Side-chain swaps in a nanobody against a bacterial DNA repair protein

The target, methylated-DNA--protein-cysteine methyltransferase: MGIAEDDGQIAHVFFEKDSPSVGDEDGEAPVLQEAFQQLNAYFQGRLKTFSLPLCLKGTVFQHKVWQATLQCPYGRTTTYKDLAVYINNPKASRAVGLALNKNPLPIFIPCHRVLGRYGDLTGYRGGLALKETLLQWERGKYS

The starting nanobody: DVQLVESGGGLVQPGGSLRLSCAASESSLSLYAIAWYRQGPGEQRELVAVIFIFGFTHYADSVKGRFTISRDNAKNMVYLLMSNLRPEDTAVYYCNRFDRGPWGQGTQVTVSS

Folding the sequences together gives this model.
């Protein structure tokens, strides 16, 4: 897992490598060090809300979807339909799904918390196994 | 479904060490977060450690600093290295995907005083 910054803001998350490149990142970008520290705290169960400056580049519609997704709290879920209603575009559930597939900052923008209307996972940029893991971690259900 | 088999348990004296193994027969463990759980006599099953697909780990407070979870993707194995064992660590130990799934038979660890 890799993280890129742009002008002191988190700009992209990569799933092509495991964390070694993030853990080996030089201190030239303090925002990357903070992002790694918050990810470590999240996976240790000590952090439920990320507080990082995010650089979001996309269409007006994509921004609305990503900003609405940020409002879904840790351990809670929502649906593509409910997000479409929240952004005042109630017929746009499929377009909401497409915007979430373009999410540049998975985990930080919690698109893993967005489900189909029957609780189905449907899709995720990091794969469905990762989506399922994040949901179970946030629910705190161990047995 | 991923079927997992635990091994490596046994009888050990306090302060001793054991390494537990978690093997999958048909699925790559590298795709999943894998956890060790334990259940002592008359107790509920509790989370002991997790290894995530990104290499992040989590430990229960009771084992932090004494246990180490690790992954060997080439061998398709997850391990729990238990050091400085205490009588309170006596339990049946299970490995599973961090969510839930079929429980294996587990492996008994007994730390006798």
């Amino acid at each position: 897992m890799g993280i890129a910054e742009d002008d002191g803001q988190i700009a992209h998350v990569f799933f092509e490598k495991d964390s070694p490149s993030v853990g080996d990142e030089d201190g030239e970008a303090p925002v990357l060090q903070e992002a790694f520290q918050q990810l470590n705290a999240y996976f240790q169960g000590r952090l439920k809300t990320f507080s990082l400056p995010l650089c979001l580049k996309g269409t007006v519609f994509q921004h609305k979807v990503w900003q609405a997704t940020l409002q879904c709290p840790y351990g809670r879920t929502t649906t593509y339909k409910d997000l479409a209603v929240y952004i005042n575009n109630p017929k746009a559930s499929r377009a909401v799904g497409l915007a979430l597939n373009k999410n540049p900052l998975p985990i930080f923008i919690p698109c893993h918390r967005v489900l189909g209307r029957y609780g189905d996972l449907t899709g995720y940029r990091g794969g469905l196994a990762l989506k399922e893991t994040l949901l179970q971690w946030e629910r705190g259900k161990y047995s | 479904d991923v079927q997992l088999v635990e091994s490596g348990g046994g009888l050990v004296q306090p302060g001793g060490s054991l390494r537990l193994s978690c093997a999958a027969s048909e699925s790559s463990l590298s795709l999943y977060a894998i956890a060790w759980y334990r259940q002592g006599p008359g107790e509920q099953r509790e989370l002991v450690a997790v290894i995530f697909i990104f290499g992040f780990t989590h430990y229960a407070d009771s084992v932090k600093g004494r246990f180490t979870i690790s992954r060997d993707n080439a061998k398709n194995m997850v391990y729990l290295l238990m050091s400085n064992l205490r009588p309170e660590d006596t339990a049946v130990y299970y490995c599973n995907r961090f969510d839930r799934g079929p429980w294996g038979q587990g492996t008994q660890v007994t730390v006798s005083s």

The site was a largely helical surface, with a hydrophobic patch formed by target Met1, Phe15, Leu39, Phe43, Leu130 and Trp137. The nanobody's CDR2 loop covered it with Phe52, Phe54 and Phe56, while CDR3 reached target Glu132, Gln136 and Tyr142. Residues are numbered sequentially along each chain, not by an antibody scheme.

All structures and outcomes here came from comparing computed models, and none was measured. Each mutant was made from the current lead, at first the starting nanobody, and judged against it. Every swap was in the nanobody.

Mutant 1. Phe54Lys+Phe98Ala ranked lower. Phe54 in CDR2 had rested on target Met1, Phe15 and Leu130, and Phe98 in CDR3 on target Gln136, Trp137 and Tyr142. The mutant could not be placed reliably. Bringing a charge to a greasy patch and removing a ring were both plausible costs, but they could not be separated.

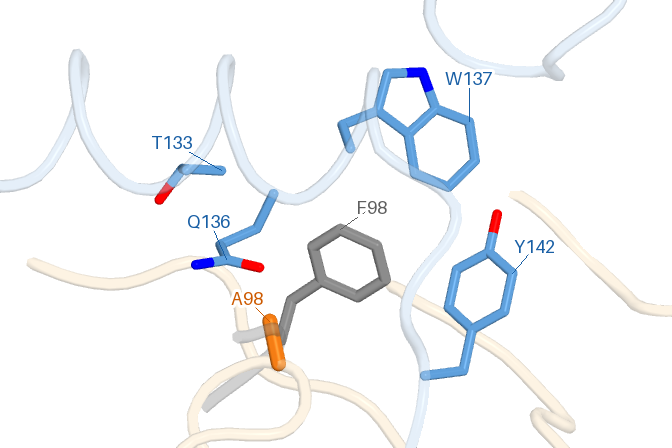
Phe98Ala, laid onto the earlier pose near Thr133, Gln136, Trp137 and Tyr142, with the old side chain gray, the new one orange and target residues blue. Throughout, dashed lines are the polar contacts of just the one model drawn; the text follows the consensus of the predictions, so the two can differ.

Mutant 2. With Phe52Val, predicted affinity fell. The CDR2 ring had lain against target Phe43, Thr133 and Trp137, and without it no dependable binding mode emerged. Valine is hydrophobic too, but was probably too short to span those residues.

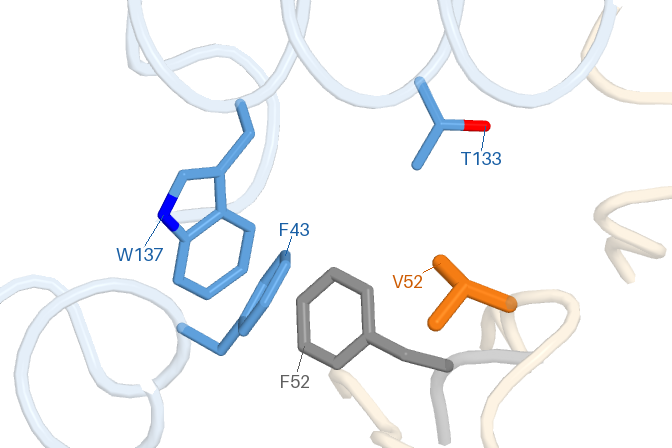
Phe52Val with target Phe43, Thr133 and Trp137.

Mutant 3. Ile53Pro+Thr57Leu ranked higher and became the current lead. Proline only grazed target Leu130, where isoleucine had packed, and leucine stayed as marginal to target Phe43 and Gln44 as threonine had been. The gain appeared nearby, where nanobody Phe56 now reached target Met1. Proline restricts a backbone, so the pair may have helped by shaping CDR2.

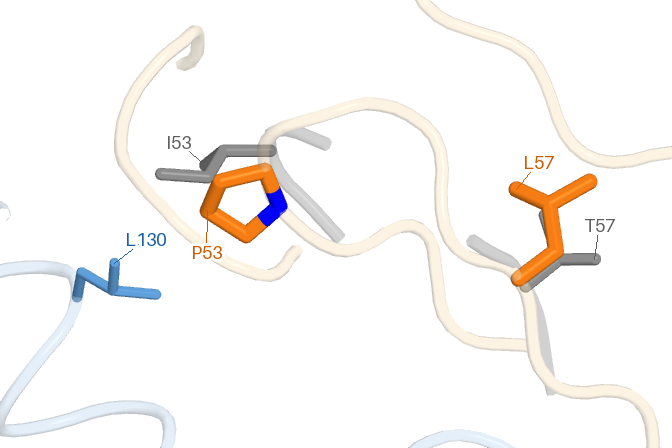
Ile53Pro+Thr57Leu with target Leu130.

Mutant 4. Ala33Asp was a far poorer predicted binder. This CDR1 alanine had just brushed target Thr133, and the mutant found no convincing position on the target. A light contact need not mean spare room: aspartate probably brought bulk and charge to a spot where water could not easily reach it.

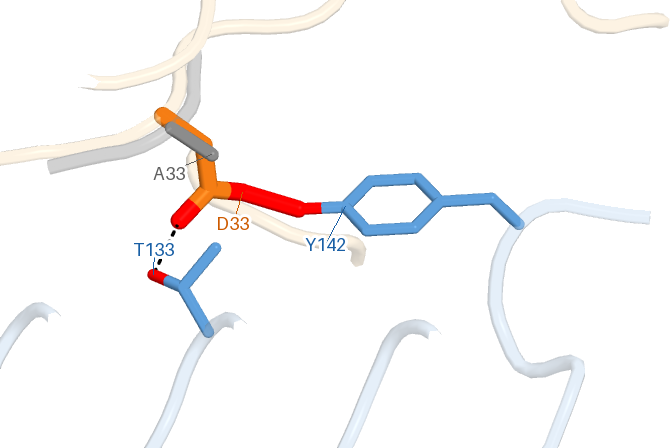
Ala33Asp with target Thr133 and Tyr142.

Mutant 5. Pro53Arg+Phe56Trp ranked much worse. Pro53 had sat at the edge of target Leu130, while Phe56 fitted against target Met1, Leu39, Asn40 and Phe43. The new complex was too uncertain to read. Either a long, charged side chain or a larger ring could have upset the fit of CDR2.

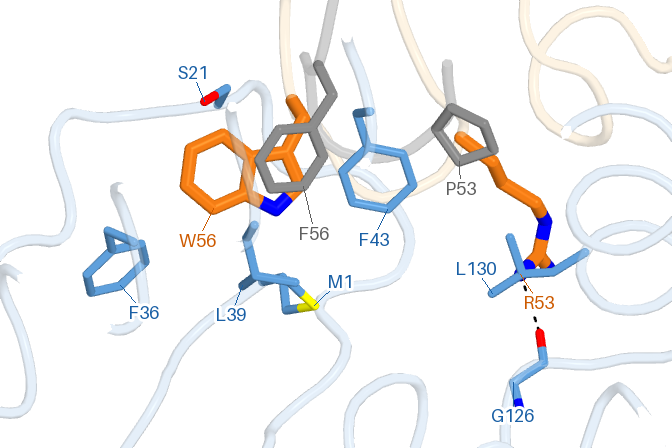
Pro53Arg+Phe56Trp amid target residues including Met1, Leu39, Phe43 and Leu130.

Mutant 6. Asp99Ala raised predicted affinity and was carried forward. In the current lead, this CDR3 aspartate had packed on target Gln136 and formed a salt bridge with target Arg139. Alanine kept the packing and gave up the bridge, while framework Tyr37 gained a hydrogen bond to the backbone of target Tyr142. The bridge may not have repaid the cost of drawing a carboxylate out of water.

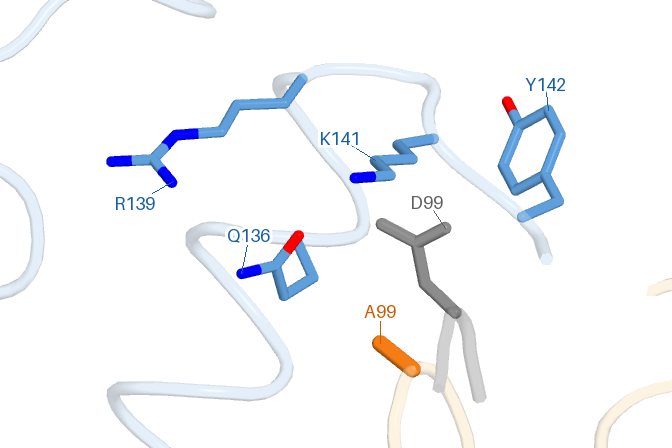
Asp99Ala with target Gln136, Arg139, Lys141 and Tyr142.

Mutant 7. Phe52Leu+Phe54Leu was expected to hurt badly. Between them, the rings had covered target Phe43, Thr133 and Trp137, along with Met1, Phe15 and Leu130. The leucine version had no trustworthy pose. That suggested hydrophobicity alone was not enough, and that the breadth or flatness of at least one ring mattered.

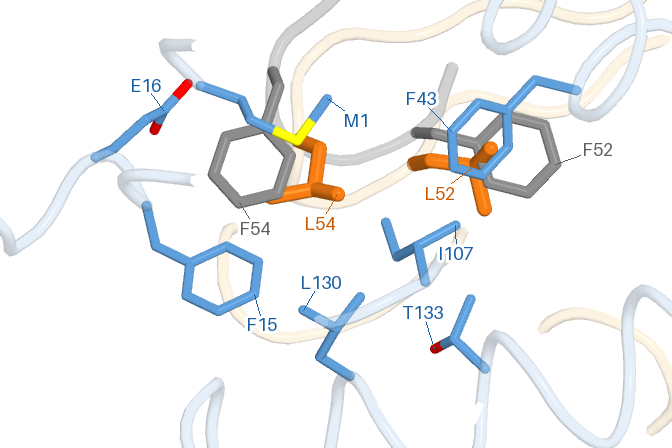
Phe52Leu+Phe54Leu amid target residues including Met1, Phe15, Phe43, Leu130 and Thr133.

Mutant 8. Leu57Thr+Arg100Lys ranked lower. Lysine preserved the CDR3 salt bridge to target Glu132, and threonine skimmed target Phe43 and Gln44 as leucine had. However, nanobody Phe56 lost the contact with target Met1 that had arrived in mutant 3. This hinted that Leu57 supported its neighbor, although a cost from lysine could not be excluded.

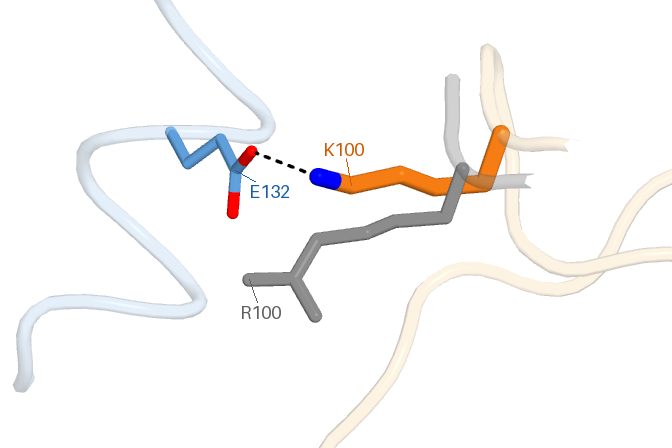
Arg100Lys with target Glu132.

Mutant 9. With Phe52Asn, predicted affinity dropped steeply. The packing on target Phe43, Thr133 and Trp137 gave way to a complex that could not be modelled with confidence. A small polar amide was presumably a poor substitute for a ring between aromatic neighbors.

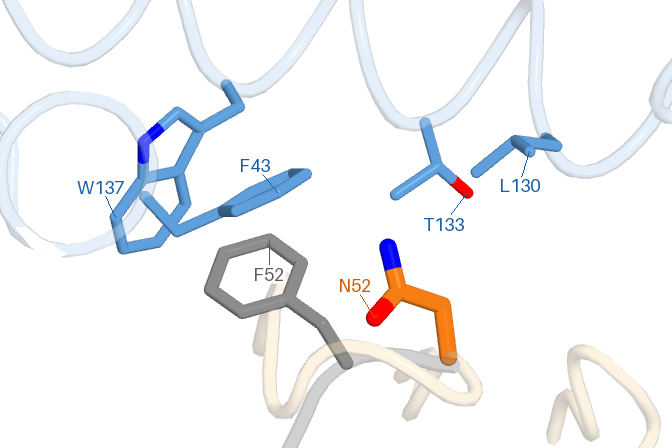
Phe52Asn with target Phe43, Leu130, Thr133 and Trp137.

Mutant 10. Phe52Tyr ranked far lower. It added only a hydroxyl to the ring facing target Phe43, Thr133 and Trp137, yet no reliable pose remained. The hydroxyl may have lacked room or a hydrogen-bonding partner. Taken with valine and asparagine, this pointed to a space closely matched to phenylalanine.

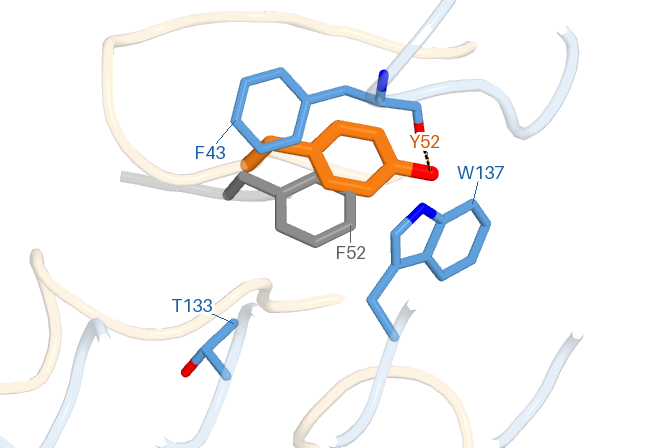
Phe52Tyr with target Phe43, Thr133 and Trp137.

Mutant 11. Leu31Gln+Tyr32Leu was a better predicted binder and took over as the current lead. In CDR1, Leu31 had hardly reached target Ala129, whereas glutamine formed a hydrogen bond with target Glu16. Leu32 kept only a trace of the tyrosine's packing on Ala129. An amide suits an acidic partner, and the new bond may have outweighed the lost packing, but neither swap was tested alone.

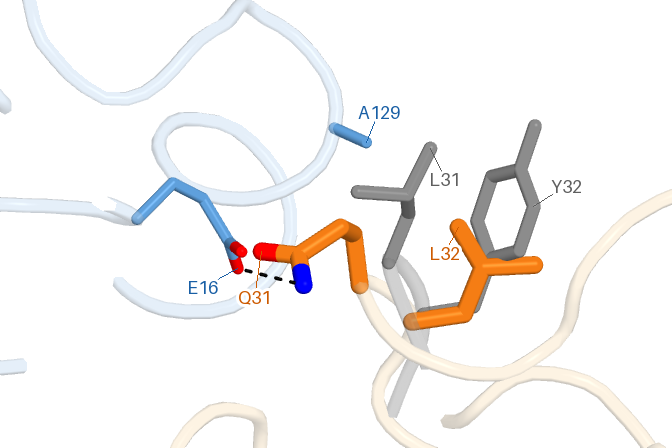
Leu31Gln+Tyr32Leu with target Glu16 and Ala129.

Mutant 12. His58Met lowered predicted affinity. This CDR2 histidine had both leaned on target Trp137 and hydrogen-bonded to the backbone of target Gln44. Methionine packed against both residues but made no such bond, so the missing polar anchor was the likely cost.

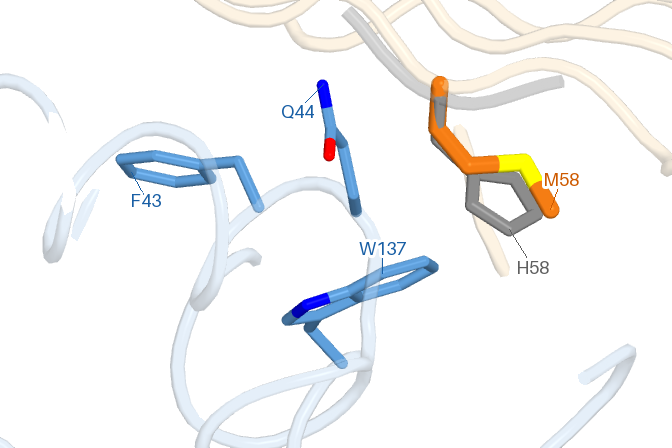
His58Met with target Phe43, Gln44 and Trp137.

Mutant 13. Phe52Leu+Phe54Tyr ranked much worse. Leu52 still met target Phe43 and Thr133 but no longer Trp137. Tyr54 kept target Met1 and Phe15, and traded Leu130 for Glu16. Each position thus gave up a hydrophobic partner, and either loss could have contributed.

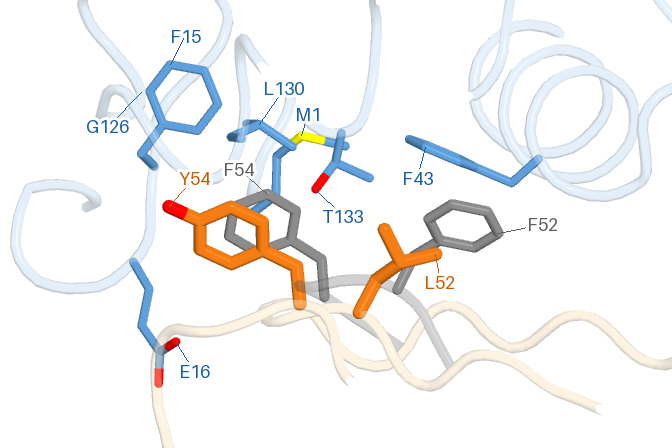
Phe52Leu+Phe54Tyr amid target residues including Met1, Phe15, Glu16, Phe43, Leu130 and Thr133.

Mutant 14. Phe54Leu by itself was a far poorer predicted binder. Leucine met the same target residues as the ring, Met1, Phe15 and Leu130, and the only contact lost was the packing of nanobody Arg100 on target Glu132. The contacts did not explain so large a fall. Perhaps a branched side chain filled the patch less completely than a flat ring.

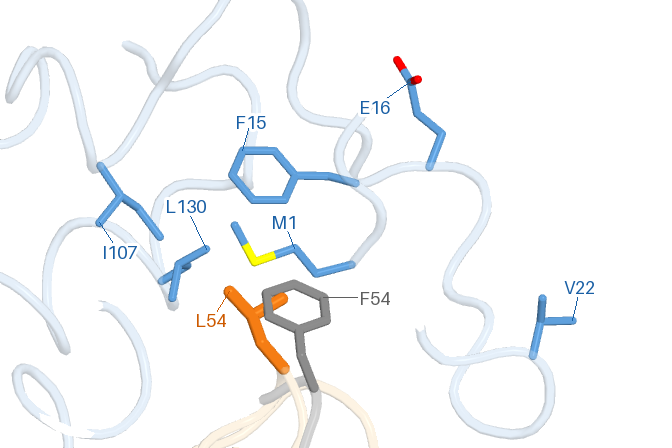
Phe54Leu amid target residues including Met1, Phe15 and Leu130.

Mutant 15. Phe54Leu+Ala99Ser sent predicted affinity sharply down. Leu54 again kept the ring's partners, while Ser99 only grazed target Gln136, where alanine had packed. Framework Trp103 also came away from target Ser143. Given mutant 14, the leucine was probably enough to account for the result.

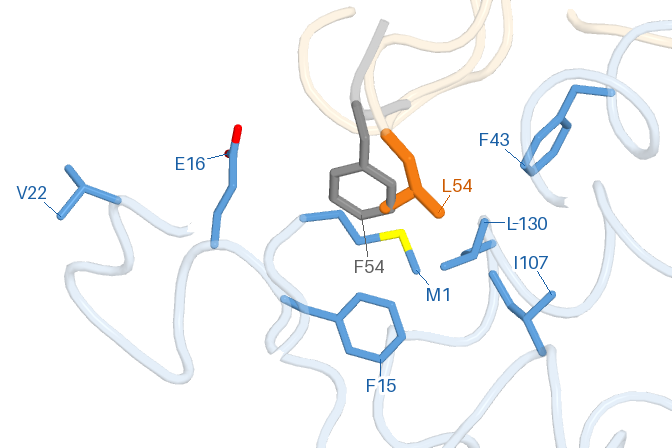
Phe54Leu amid target residues including Met1, Phe15, Phe43 and Leu130.

Mutant 16. Phe56Leu+His58Tyr ranked far lower. Leu56 held on to target Phe43 but let go of Met1, Leu39 and Asn40. Tyr58 packed on target Gln44, Trp137 and Lys141 without the histidine's backbone hydrogen bond. Nanobody Phe54 picked up target Phe43, but the added contacts apparently could not offset a smaller footprint at 56 and a missing bond at 58.

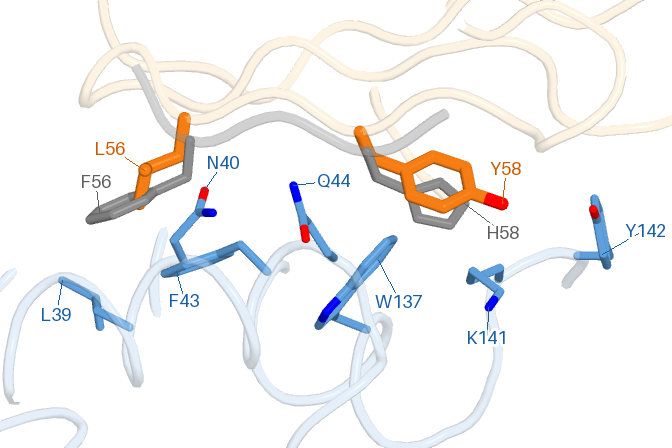
Phe56Leu+His58Tyr amid target residues including Leu39, Asn40, Phe43, Gln44, Trp137 and Lys141.

Mutant 17. Ala99Ser alone ranked about the same, and the current lead stayed. Serine packed on target Glu132 instead of Gln136, while nanobody Arg100 lost its own packing on Glu132. The position seemed to accept either small, uncharged residue, which supported blaming Phe54Leu in mutant 15.

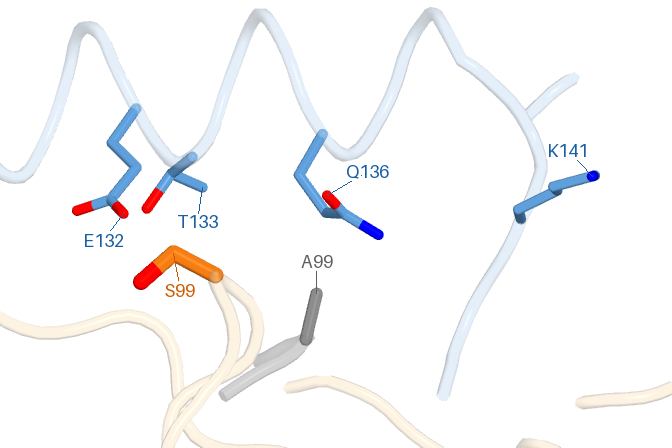
Ala99Ser with target Glu132, Thr133, Gln136 and Lys141.

The best design overall was mutant 11, which carried Leu31Gln+Tyr32Leu+Ile53Pro+Thr57Leu+Asp99Ala. It was a far better predicted binder than the starting nanobody, although its modelled interface reached only moderate confidence.

Its sequence: DVQLVESGGGLVQPGGSLRLSCAASESSLSQLAIAWYRQGPGEQRELVAVIFPFGFLHYADSVKGRFTISRDNAKNMVYLLMSNLRPEDTAVYYCNRFARGPWGQGTQVTVSS

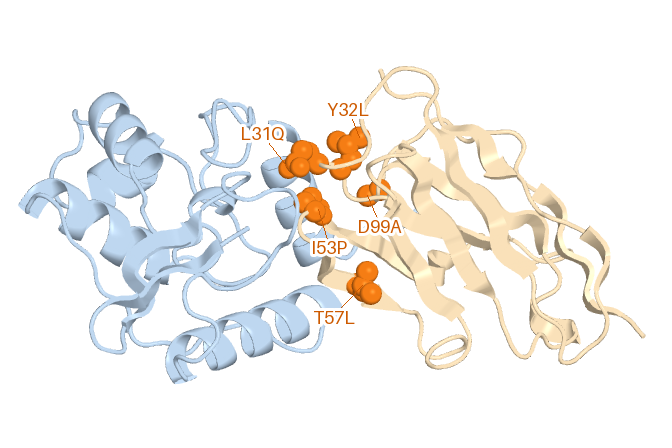
The whole final complex, with the target pale blue, the nanobody pale orange and the side chains that differ from the start shown as orange spheres.

What, then, did this target want? Above all, the predictions favored phenylalanines in CDR2: Phe52 against target Phe43, Thr133 and Trp137, Phe54 against Met1, Phe15 and Leu130, and Phe56 against Met1, Leu39, Asn40 and Phe43. The evidence was firmest at 52 and 54, where single swaps ranked lower. Phe56 was changed only alongside another residue, as was Phe98, which covered target Gln136, Trp137 and Tyr142.

Around that core, the preferred design had polar anchors: His58 bonded to the backbone of target Gln44, Gln31 bonded to target Glu16, and Arg100 paired with target Glu132. Small, uncharged side chains suited positions 33 and 99, while Pro53 with Leu57 and Gln31 with Leu32 were favored as pairs. Framework Tyr37, Leu47 and Trp103 rested on target Tyr142 and Ser143 at the rim.

The predictions argued against shrinking the core rings or making them polar, even by one hydroxyl at 52. They also disfavored aspartate at 33 or 99, and trading the hydrogen bond at 58 for packing alone.